The target is the SKP1-like protein of Dioscorea cayennensis subsp. rotundata.

Target sequence: MEQARKVMIKIRSSDGMEYQVEEQTMVQQSAFVQELLKSPNARENGITIPNVNTNILAKVLNYCEKHAETADKVELESWDAKFIDVENHILYDLIMAAETFLISSLLDLCSRKFAELIKGLTADEIRNNFHIQNDFTPEEMESVRKENMWEF

Starting nanobody, numbered sequentially rather than by an antibody scheme: QVQLVESGGGLVQAGGSLRLSCAASGSTSGIFAYGWYRQAPGKQRELVAVIVFRRVTEYADSVEGRSTISSDNAKNTVYLQLSSLKPEDTAVYYCNALALSFGGDPEVYAYWGQGTQVTVSS

The two are predicted to dock like this:
């Protein structure tokens, strides 16, 4: 272990917090980081992750480190279950971060948690728990049309 | 705005199979999950299957082992394959899509299709 040198890289949250993390850990887990590290600038100056705040970045980095250091699948399954036992708004942020980082295993974990939440809800209940739009009034339909017109 | 259009329903004999399709159009970039729900006469709309990020699937117990949900991202289309159909599978089947908004606090928007009738004769 002492004979192997750790290469560290800098990763910054969108709100400016900087972390030093082992390159191998991040390249193993994140296809986004793997791709960016083909650039000398990213290796030299670090990587700023768009739209991932410090709280969420810390969770993502903890996930990546735990998954890189742990081989026992039973231990990892137990850890993952505790890791994803979070409030809904954190779950949404983790989904967005997992997609940004292209971390397949984290996206799968978040997706399974989200699928469980959906399976436990009726169609009527989904609207209240996730700010889901259903049965619009005429005024609400007009507002939704205006909001979505900009996606052209 | 996302529009969902279901197709593939119809009349089928018990033991038969159907493949339902749901085509999504409009501003589909934020969609992260698709679902199939069904509503039999006099009953509440219930989940049949859901696919999240084109990878993770979940099924209602009543159709486990007899159904497969899948997606074709290039066509913005999701499918539900039903086999070994029973008269109790008779219902209007609805496609559902869940999308995340981009910007501000994340919000989830639900979109529903108008449904396609599946009728299973004994």
């Amino acid at each position: 272990m002492e004979q192997a040198r750790k290469v560290m890289i800098k990763i910054r949250s969108s709100d400016g917090m900087e972390y030093q993390v082992e390159e191998q850990t991040m390249v193993q887990q994140s296809a986004f980081v793997q791709e960016l590290l083909k650039s000398p600038n990213a290796r030299e100056n670090g990587i700023t992750i768009p739209n991932v705040n410090t709280n969420i970045l810390a969770k993502v980095l903890n996930y990546c480190e735990k998954h890189a250091e742990t081989a026992d699948k039973v231990e990892l399954e137990s850890w993952d279950a505790k890791f994803i036992d979070v409030e809904n708004h954190i779950l949404y942020d983790l989904i967005m971060a997992a997609e940004t980082f292209l971390i397949s295993s984290l996206l799968d974990l978040c997706s399974r948690k989200f699928a469980e939440l959906i399976k436990g809800l009726t169609a009527d209940e989904i609207r209240n728990n996730f700010h889901i739009q259903n049965d619009f009034t005429p005024e609400e339909m007009e507002s939704v049309r205006k909001e979505n017109m900009w996606e052209f | 705005q996302v529009q969902l259009v279901e197709s593939g329903g119809g009349l089928v004999q018990a033991g038969g199979s159907l493949r339902l399709s749901c085509a999504a159009s409009g501003s589909t970039s934020g969609i992260f999950a698709y679902g199939w729900y069904r509503q039999a006469p006099g009953k509440q709309r219930e989940l049949v299957a859901v696919i999240v990020f084109r990878r993770v699937t979940e099924y209602a117990d009543s159709v486990e082992g007899r159904s497969t949900i899948s997606s074709d991202n290039a066509k913005n289309t999701v499918y539900l394959q039903l086999s070994s159909l029973k008269p109790e599978d008779t219902a209007v089947y609805y496609c559902n899509a869940l999308a995340l908004s981009f910007g501000g606090d994340p919000e989830v928007y639900a979109y529903w299709g108008q449904g396609t009738q599946v009728t299973v004769s004994s």

All structures and outcomes here come from computed predictions, not from measurements.

Is p.Phe32Ser/p.Val52Ile/p.Val56Ser/p.Leu100His predicted to strengthen or weaken the complex, taking the starting binder as the reference?

Result: Weakens it. In the reference, binder Phe32 rests on target Phe114, while the CDR2 valines cover target Ser111, Arg112 and Ala115. The mutant has no reliable pose. The serines may sacrifice nonpolar packing, but no single change can be blamed.

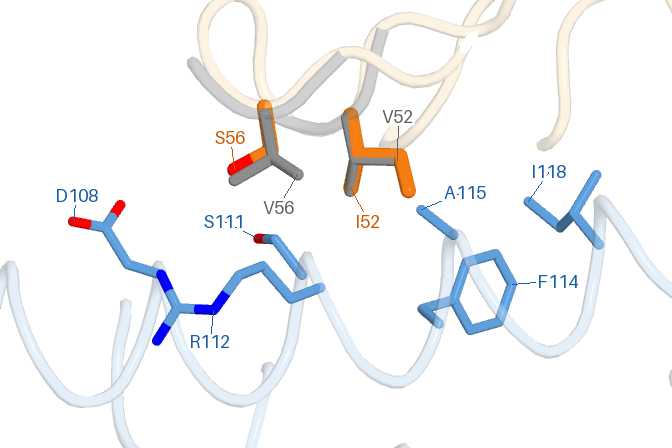
Changes p.Val52Ile/p.Val56Ser are overlaid on the reference pose near target Ser111, Arg112 and Ala115, with old side chains gray, new ones orange and target residues blue. Throughout, dashed lines are the polar contacts of just the one model drawn; the discussion ignores those that don't recur across predictions.

Consider p.Arg55Trp/p.Leu98Ser/p.Val108Gln/p.Tyr109Pro. Does it raise, lower or preserve predicted binding?

Result: Lowers it greatly. In the reference, binder Arg55 forms a salt bridge with target Asp108, Leu98 meets target Ile118, and Val108 contacts target Tyr92, Phe130 and Ile132. Removing both charge and hydrophobic surface may explain why the mutant cannot be placed reliably.

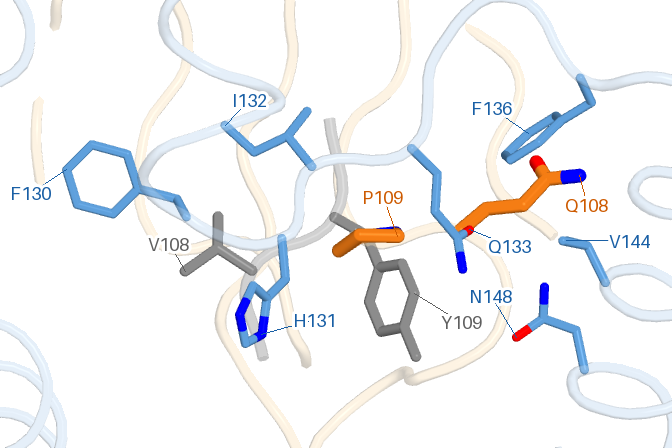
Changes p.Val108Gln/p.Tyr109Pro are overlaid on the reference pose near target Phe130, Ile132 and Gln133.

Is the p.Val52Met mutant expected to bind less or more avidly than the reference?

Result: Less avidly. Binder Val52 sits against the small helical residues Ser111 and Ala115 of the target. Methionine may be too long for this spot, though there is no trustworthy pose to confirm it.

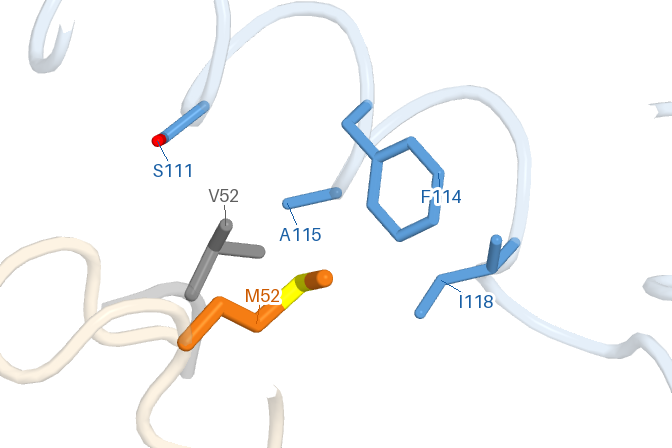
Change p.Val52Met is shown beside target Ser111, Phe114 and Ala115.

Would you estimate that p.Glu58Asp/p.Glu107Thr/p.Val108Ile/p.Tyr111Arg improves, impairs or maintains binding?

Result: Impairs it, by prediction. In the reference, binder Glu58 pairs with target Lys119, and Glu107 lies on target His131. The shorter aspartate might reach the lysine poorly, or isoleucine might crowd binder position 108, but the mutant's placement is uncertain.

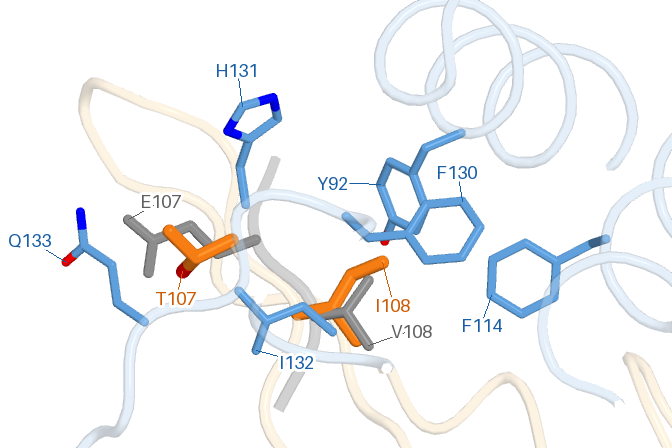
Changes p.Glu107Thr/p.Val108Ile appear with target Tyr92, His131 and Ile132.

Would p.Ser27Arg/p.Val56Ile strengthen the binder's modelled grip?

Result: No, it weakens it. Binder Ser27 has no lasting contact in the reference, whereas Val56 lies against target Ser111 and Arg112. Extra bulk there is a possible cause, but no clear pose emerges, and the arginine may also contribute.

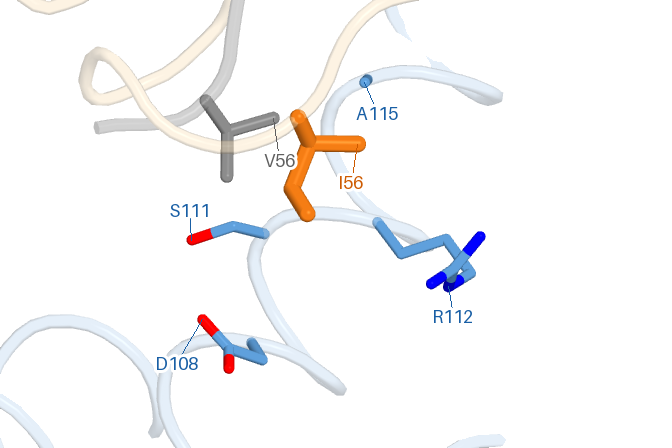
Change p.Val56Ile is shown near target Ser111 and Arg112.

Is p.Phe53Tyr a predicted upgrade?

Result: Yes, a large one, and this mutant becomes the reference. In CDR2, Tyr53 keeps phenylalanine's contact with target Ile95 and adds target Glu99 and Leu107. A ring with a polar tip plausibly suits this partly hydrophobic, partly charged patch. The binder also shifts: its Tyr59 loses a backbone hydrogen bond to target Lys119, while framework Gln44 reaches target Thr122 and framework Arg45 gains a backbone hydrogen bond with target Ala123.

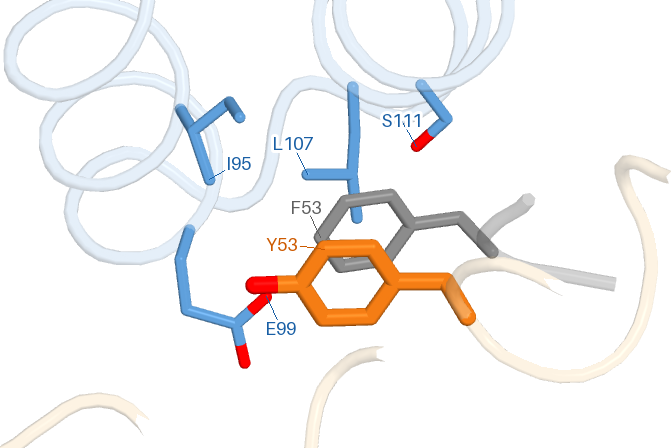
Change p.Phe53Tyr appears with target Ile95, Glu99 and Leu107.

Does p.Val56Tyr/p.Ala110Thr strengthen or weaken the modelled complex?

Result: Weakens it greatly. In the reference, binder Val56 lies against a target helix, and Ala110 shares a backbone hydrogen bond with target Gln133. Larger side chains could disturb either site, and the mutant finds no dependable pose.

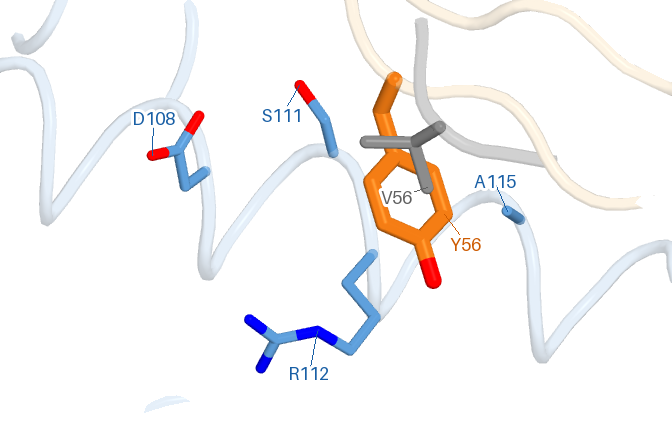
Change p.Val56Tyr is shown beside target Asp108, Ser111 and Arg112.

Consider p.Leu100Ile/p.Tyr111Arg. Does it raise, lower or preserve computed binding?

Result: Roughly preserves it, so the reference stays. In CDR3, Ile100 touches target Met96 as leucine does, consistent with their similar chemistry. Binder Arg111 settles against target Phe136, which tyrosine only grazes, without evident net benefit.

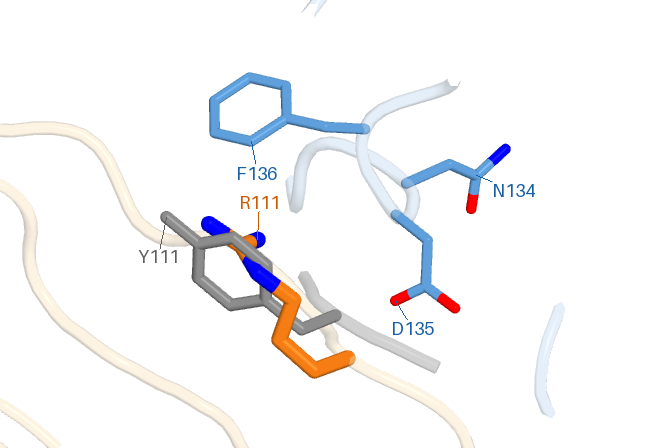
Change p.Tyr111Arg appears with target Asn134, Asp135 and Phe136.

Is the p.Phe32Val mutant predicted to bind less or more avidly than the reference?

Result: Less avidly. This CDR1 position still touches target Phe114, but the binder shifts, losing framework backbone hydrogen bonds to target Leu121 and Ala123 while gaining some packing elsewhere. The larger ring probably supports a better overall seating.

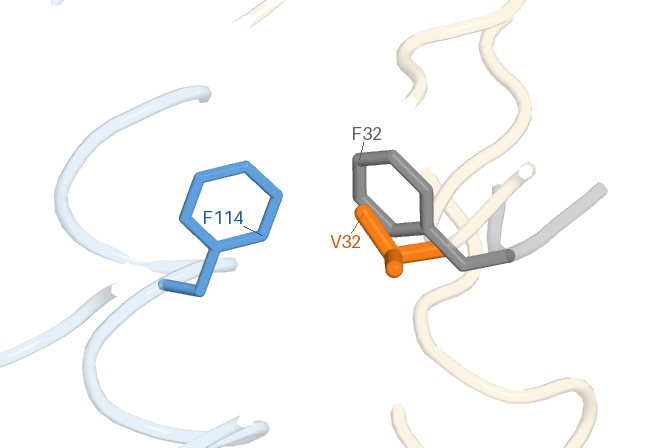
Change p.Phe32Val is shown against target Phe114.

Would you estimate that p.Gly30Arg/p.Ser101Ile/p.Gly103Tyr/p.Tyr109Leu improves, impairs or maintains binding?

Result: Improves it, by prediction, and all four changes enter the reference. In a shifted pose, binder Arg30 forms a salt bridge with target Glu99. In CDR3, Ile101 and Tyr103 both cover target Phe136 and Val144, replacing residues with little contact, while Leu109 keeps target Gln133 and adds Asn134 and Met141. Charge pairing and hydrophobic burial may both help, though their shares are unknown.

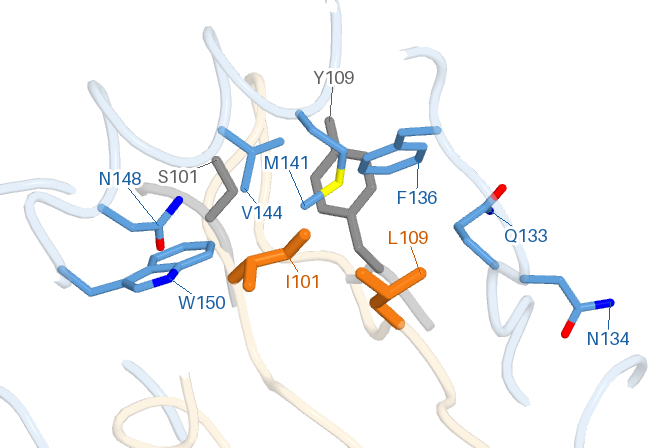
Changes p.Ser101Ile/p.Tyr109Leu appear with target Gln133, Phe136, Met141 and Val144.

Would p.Tyr53Asn/p.Ile101Ser/p.Phe102Pro/p.Leu109Tyr strengthen the predicted grip?

Result: No, it weakens it. Binder position 101 releases the patch around target Phe136, and position 102 releases target Asn51, Met96 and Glu147. Binder Asn53 loses target Ile95 and Glu99 but hydrogen-bonds to target Ser111. Reduced CDR3 packing is a plausible cause, though it is not isolated.

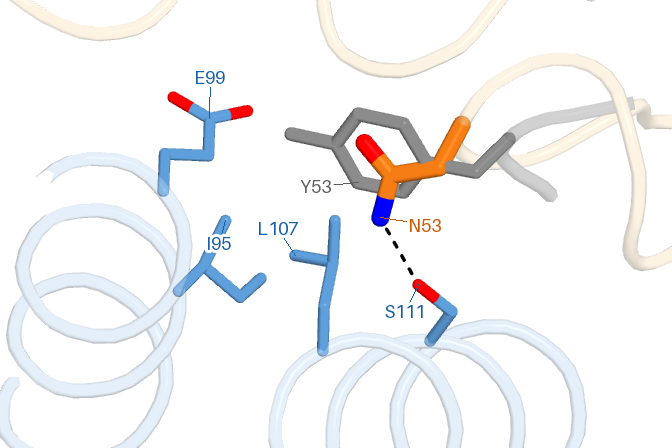
Change p.Tyr53Asn is shown with target Ile95, Glu99, Leu107 and Ser111.

Is p.Arg30His/p.Tyr53Phe/p.Glu58Leu/p.Gly104Lys a computed upgrade?

Result: No, a steep downgrade. The changes remove the binder side chains that form salt bridges with target Glu99 and Lys119, along with the Tyr53 hydroxyl. They also replace a glycine whose backbone hydrogen-bonds to target Glu147. These polar losses may together explain the lack of a settled pose.

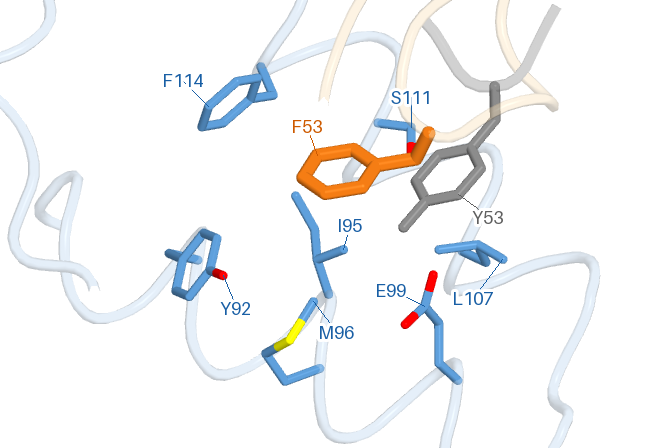
Change p.Tyr53Phe appears near target Ile95, Glu99 and Leu107.

Does p.Val52Ser/p.Tyr103Glu/p.Leu109Asn/p.Tyr111Ile strengthen or weaken the predicted complex?

Result: Weakens it greatly. In the reference, binder Val52 meets target Ser111, Tyr103 covers target Phe136 and Val144, and Leu109 reaches target Met141. More polar replacements probably suit these sites poorly, although the mutant gives no reliable structure to inspect.

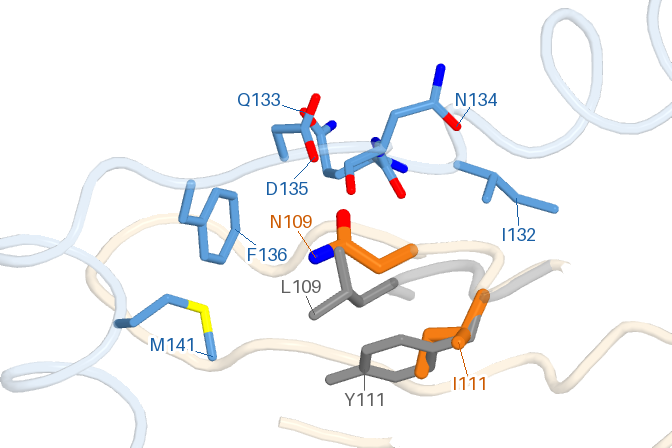
Changes p.Leu109Asn/p.Tyr111Ile are overlaid on the reference pose near target Gln133, Asn134 and Met141.

Consider p.Pro106Gly. Does it raise, lower or preserve modelled binding?

Result: Lowers it sharply. Binder Pro106 nestles against target Tyr92, Asp93 and Met96, whereas glycine only brushes the first two. The pose moves, and binder Ile101 and Tyr103 lose contacts too. This suggests that a side chain here both fills space and steadies CDR3, which flexible glycine cannot do.

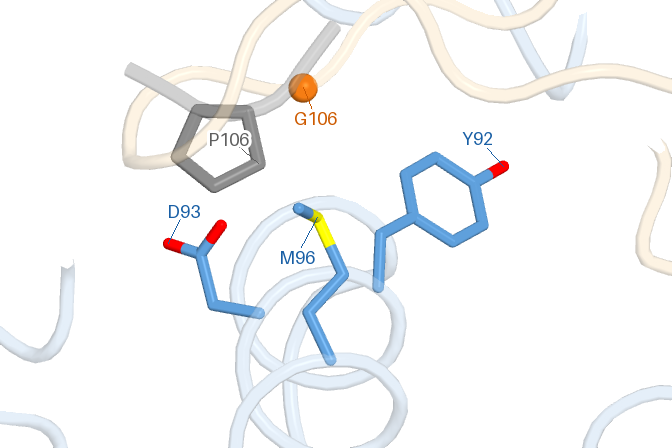
Change p.Pro106Gly is shown beside target Tyr92, Asp93 and Met96.

Is the p.Ser29Trp/p.Ala33Met mutant expected to bind less or more avidly than the reference?

Result: Far less avidly. In the reference's CDR1, Ser29 just reaches target Trp150 and Ala33 skims target Phe114. The mutant cannot be positioned with confidence, perhaps because light contact does not mean there is room for a much larger side chain.

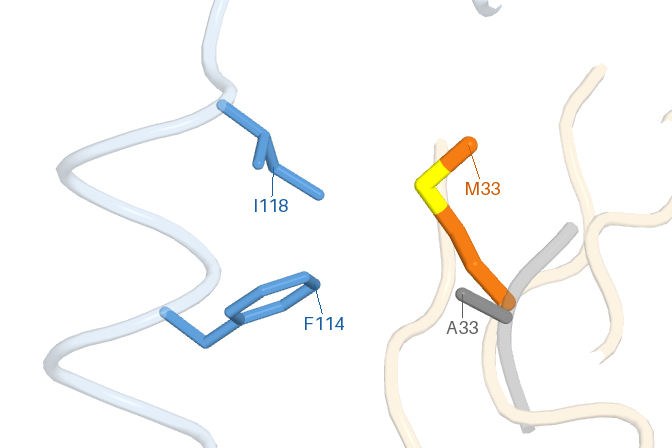
Change p.Ala33Met appears with target Phe114 and Ile118.

Would you estimate that p.Ser27Asp/p.Phe102Ile improves, impairs or maintains binding?

Result: It is predicted to impair it severely. Binder Phe102 spans target Asn51, Met96 and Glu147, but isoleucine holds none of them, and neighbouring Ile101 loses target Val144 and Trp150. The ring's reach may matter. However, binder position 27 also loses its faint contacts, and aspartate there could repel target Glu151.

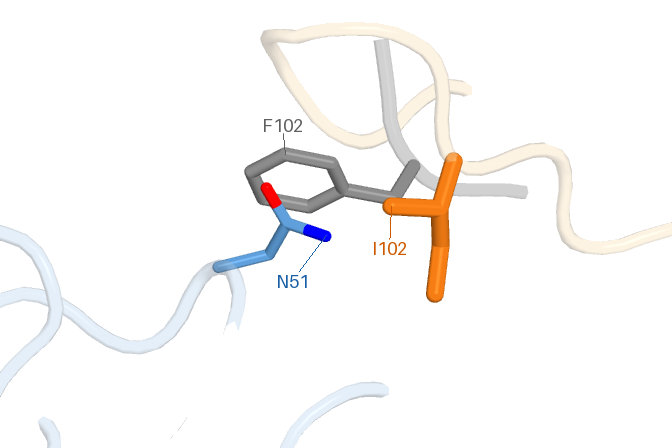
Change p.Phe102Ile is shown near target Asn51, with the old binder overlaid on the new pose.

Would p.Arg54Gly/p.Glu107Lys strengthen the computed grip?

Result: Yes, it strengthens it, and both changes join the reference. Binder Glu107 only grazes target Gln133, whereas Lys107 lies on target Phe136, and binder Leu109 gains target Asp135. Lysine's long carbon chain may suit the aromatic ring. Binder position 54 makes no stable contact in either form, but an indirect contribution remains possible.

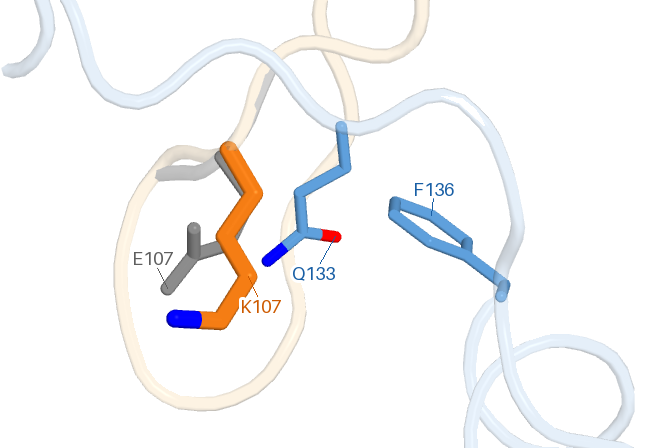
Change p.Glu107Lys appears with target Gln133 and Phe136.

Is p.Tyr53Asn/p.Pro106Val a predicted upgrade?

Result: No, more of a sidegrade, so the reference stays. Binder Val106 keeps proline's contacts with target Tyr92, Asp93 and Met96, suggesting that another compact nonpolar residue can serve. Binder Asn53 retains only target Leu107, but binder Phe32 picks up target Ile95 and Leu107, which may compensate.

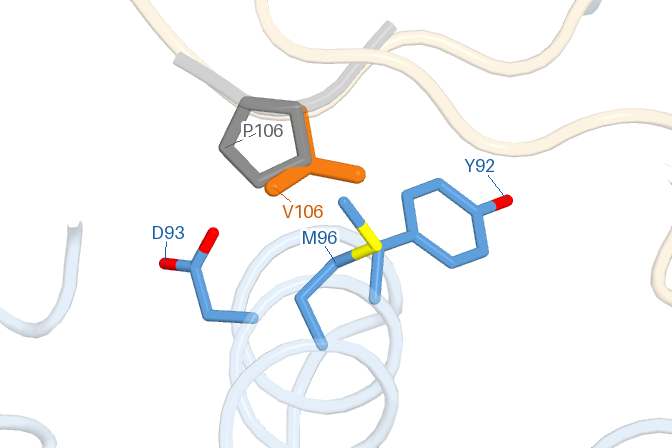
Change p.Pro106Val is shown beside target Tyr92, Asp93 and Met96.

The best design overall carries p.Gly30Arg/p.Phe53Tyr/p.Arg54Gly/p.Ser101Ile/p.Gly103Tyr/p.Glu107Lys/p.Tyr109Leu and is predicted to bind far better than the start.

Final sequence: QVQLVESGGGLVQAGGSLRLSCAASGSTSRIFAYGWYRQAPGKQRELVAVIVYGRVTEYADSVEGRSTISSDNAKNTVYLQLSSLKPEDTAVYYCNALALIFYGDPKVLAYWGQGTQVTVSS

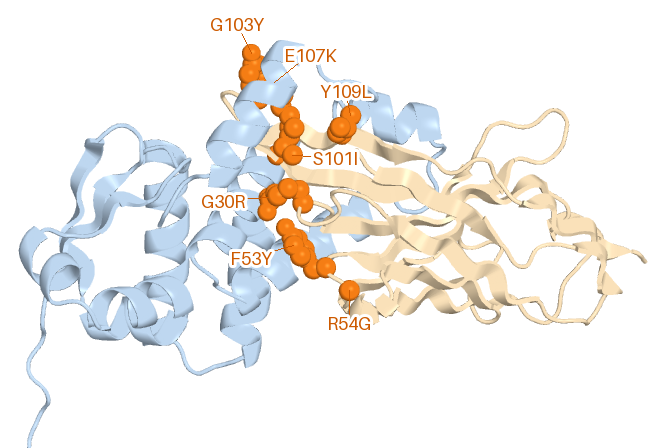
The whole final complex shows the target in pale blue and the binder in pale orange, with side chains that differ from the start as orange spheres.

The predictions favor a binder that fits closely against the target's helices. On the binder, that means aromatic Phe32 against target Phe114, compact valines at 52 and 56, and tyrosine rather than phenylalanine at 53, although asparagine is tolerated there alongside Val106. Binder Arg30, Arg55 and Glu58 supply opposite charges for target Glu99, Asp108 and Lys119, respectively, while the framework rests around target Ala123 and Ile126.

In CDR3, they favor proline or valine at 106 and substantial nonpolar surface from Ile101, Phe102, Val108 and Leu109. Binder Ile101, Lys107 and Leu109 gather around target Phe136, Tyr103 ends up against target Glu140 and Ser143, and the backbone at binder positions 108 and 110 hydrogen-bonds with target Gln133.

Single changes argue against valine at binder position 32, methionine at 52 and especially glycine at 106. Combined changes suggest, less firmly, avoiding extra bulk at 29, 33 and 56, the loss of salt bridges or the Phe102 ring, and small polar or acidic replacements for the residues that pack CDR3 onto the target.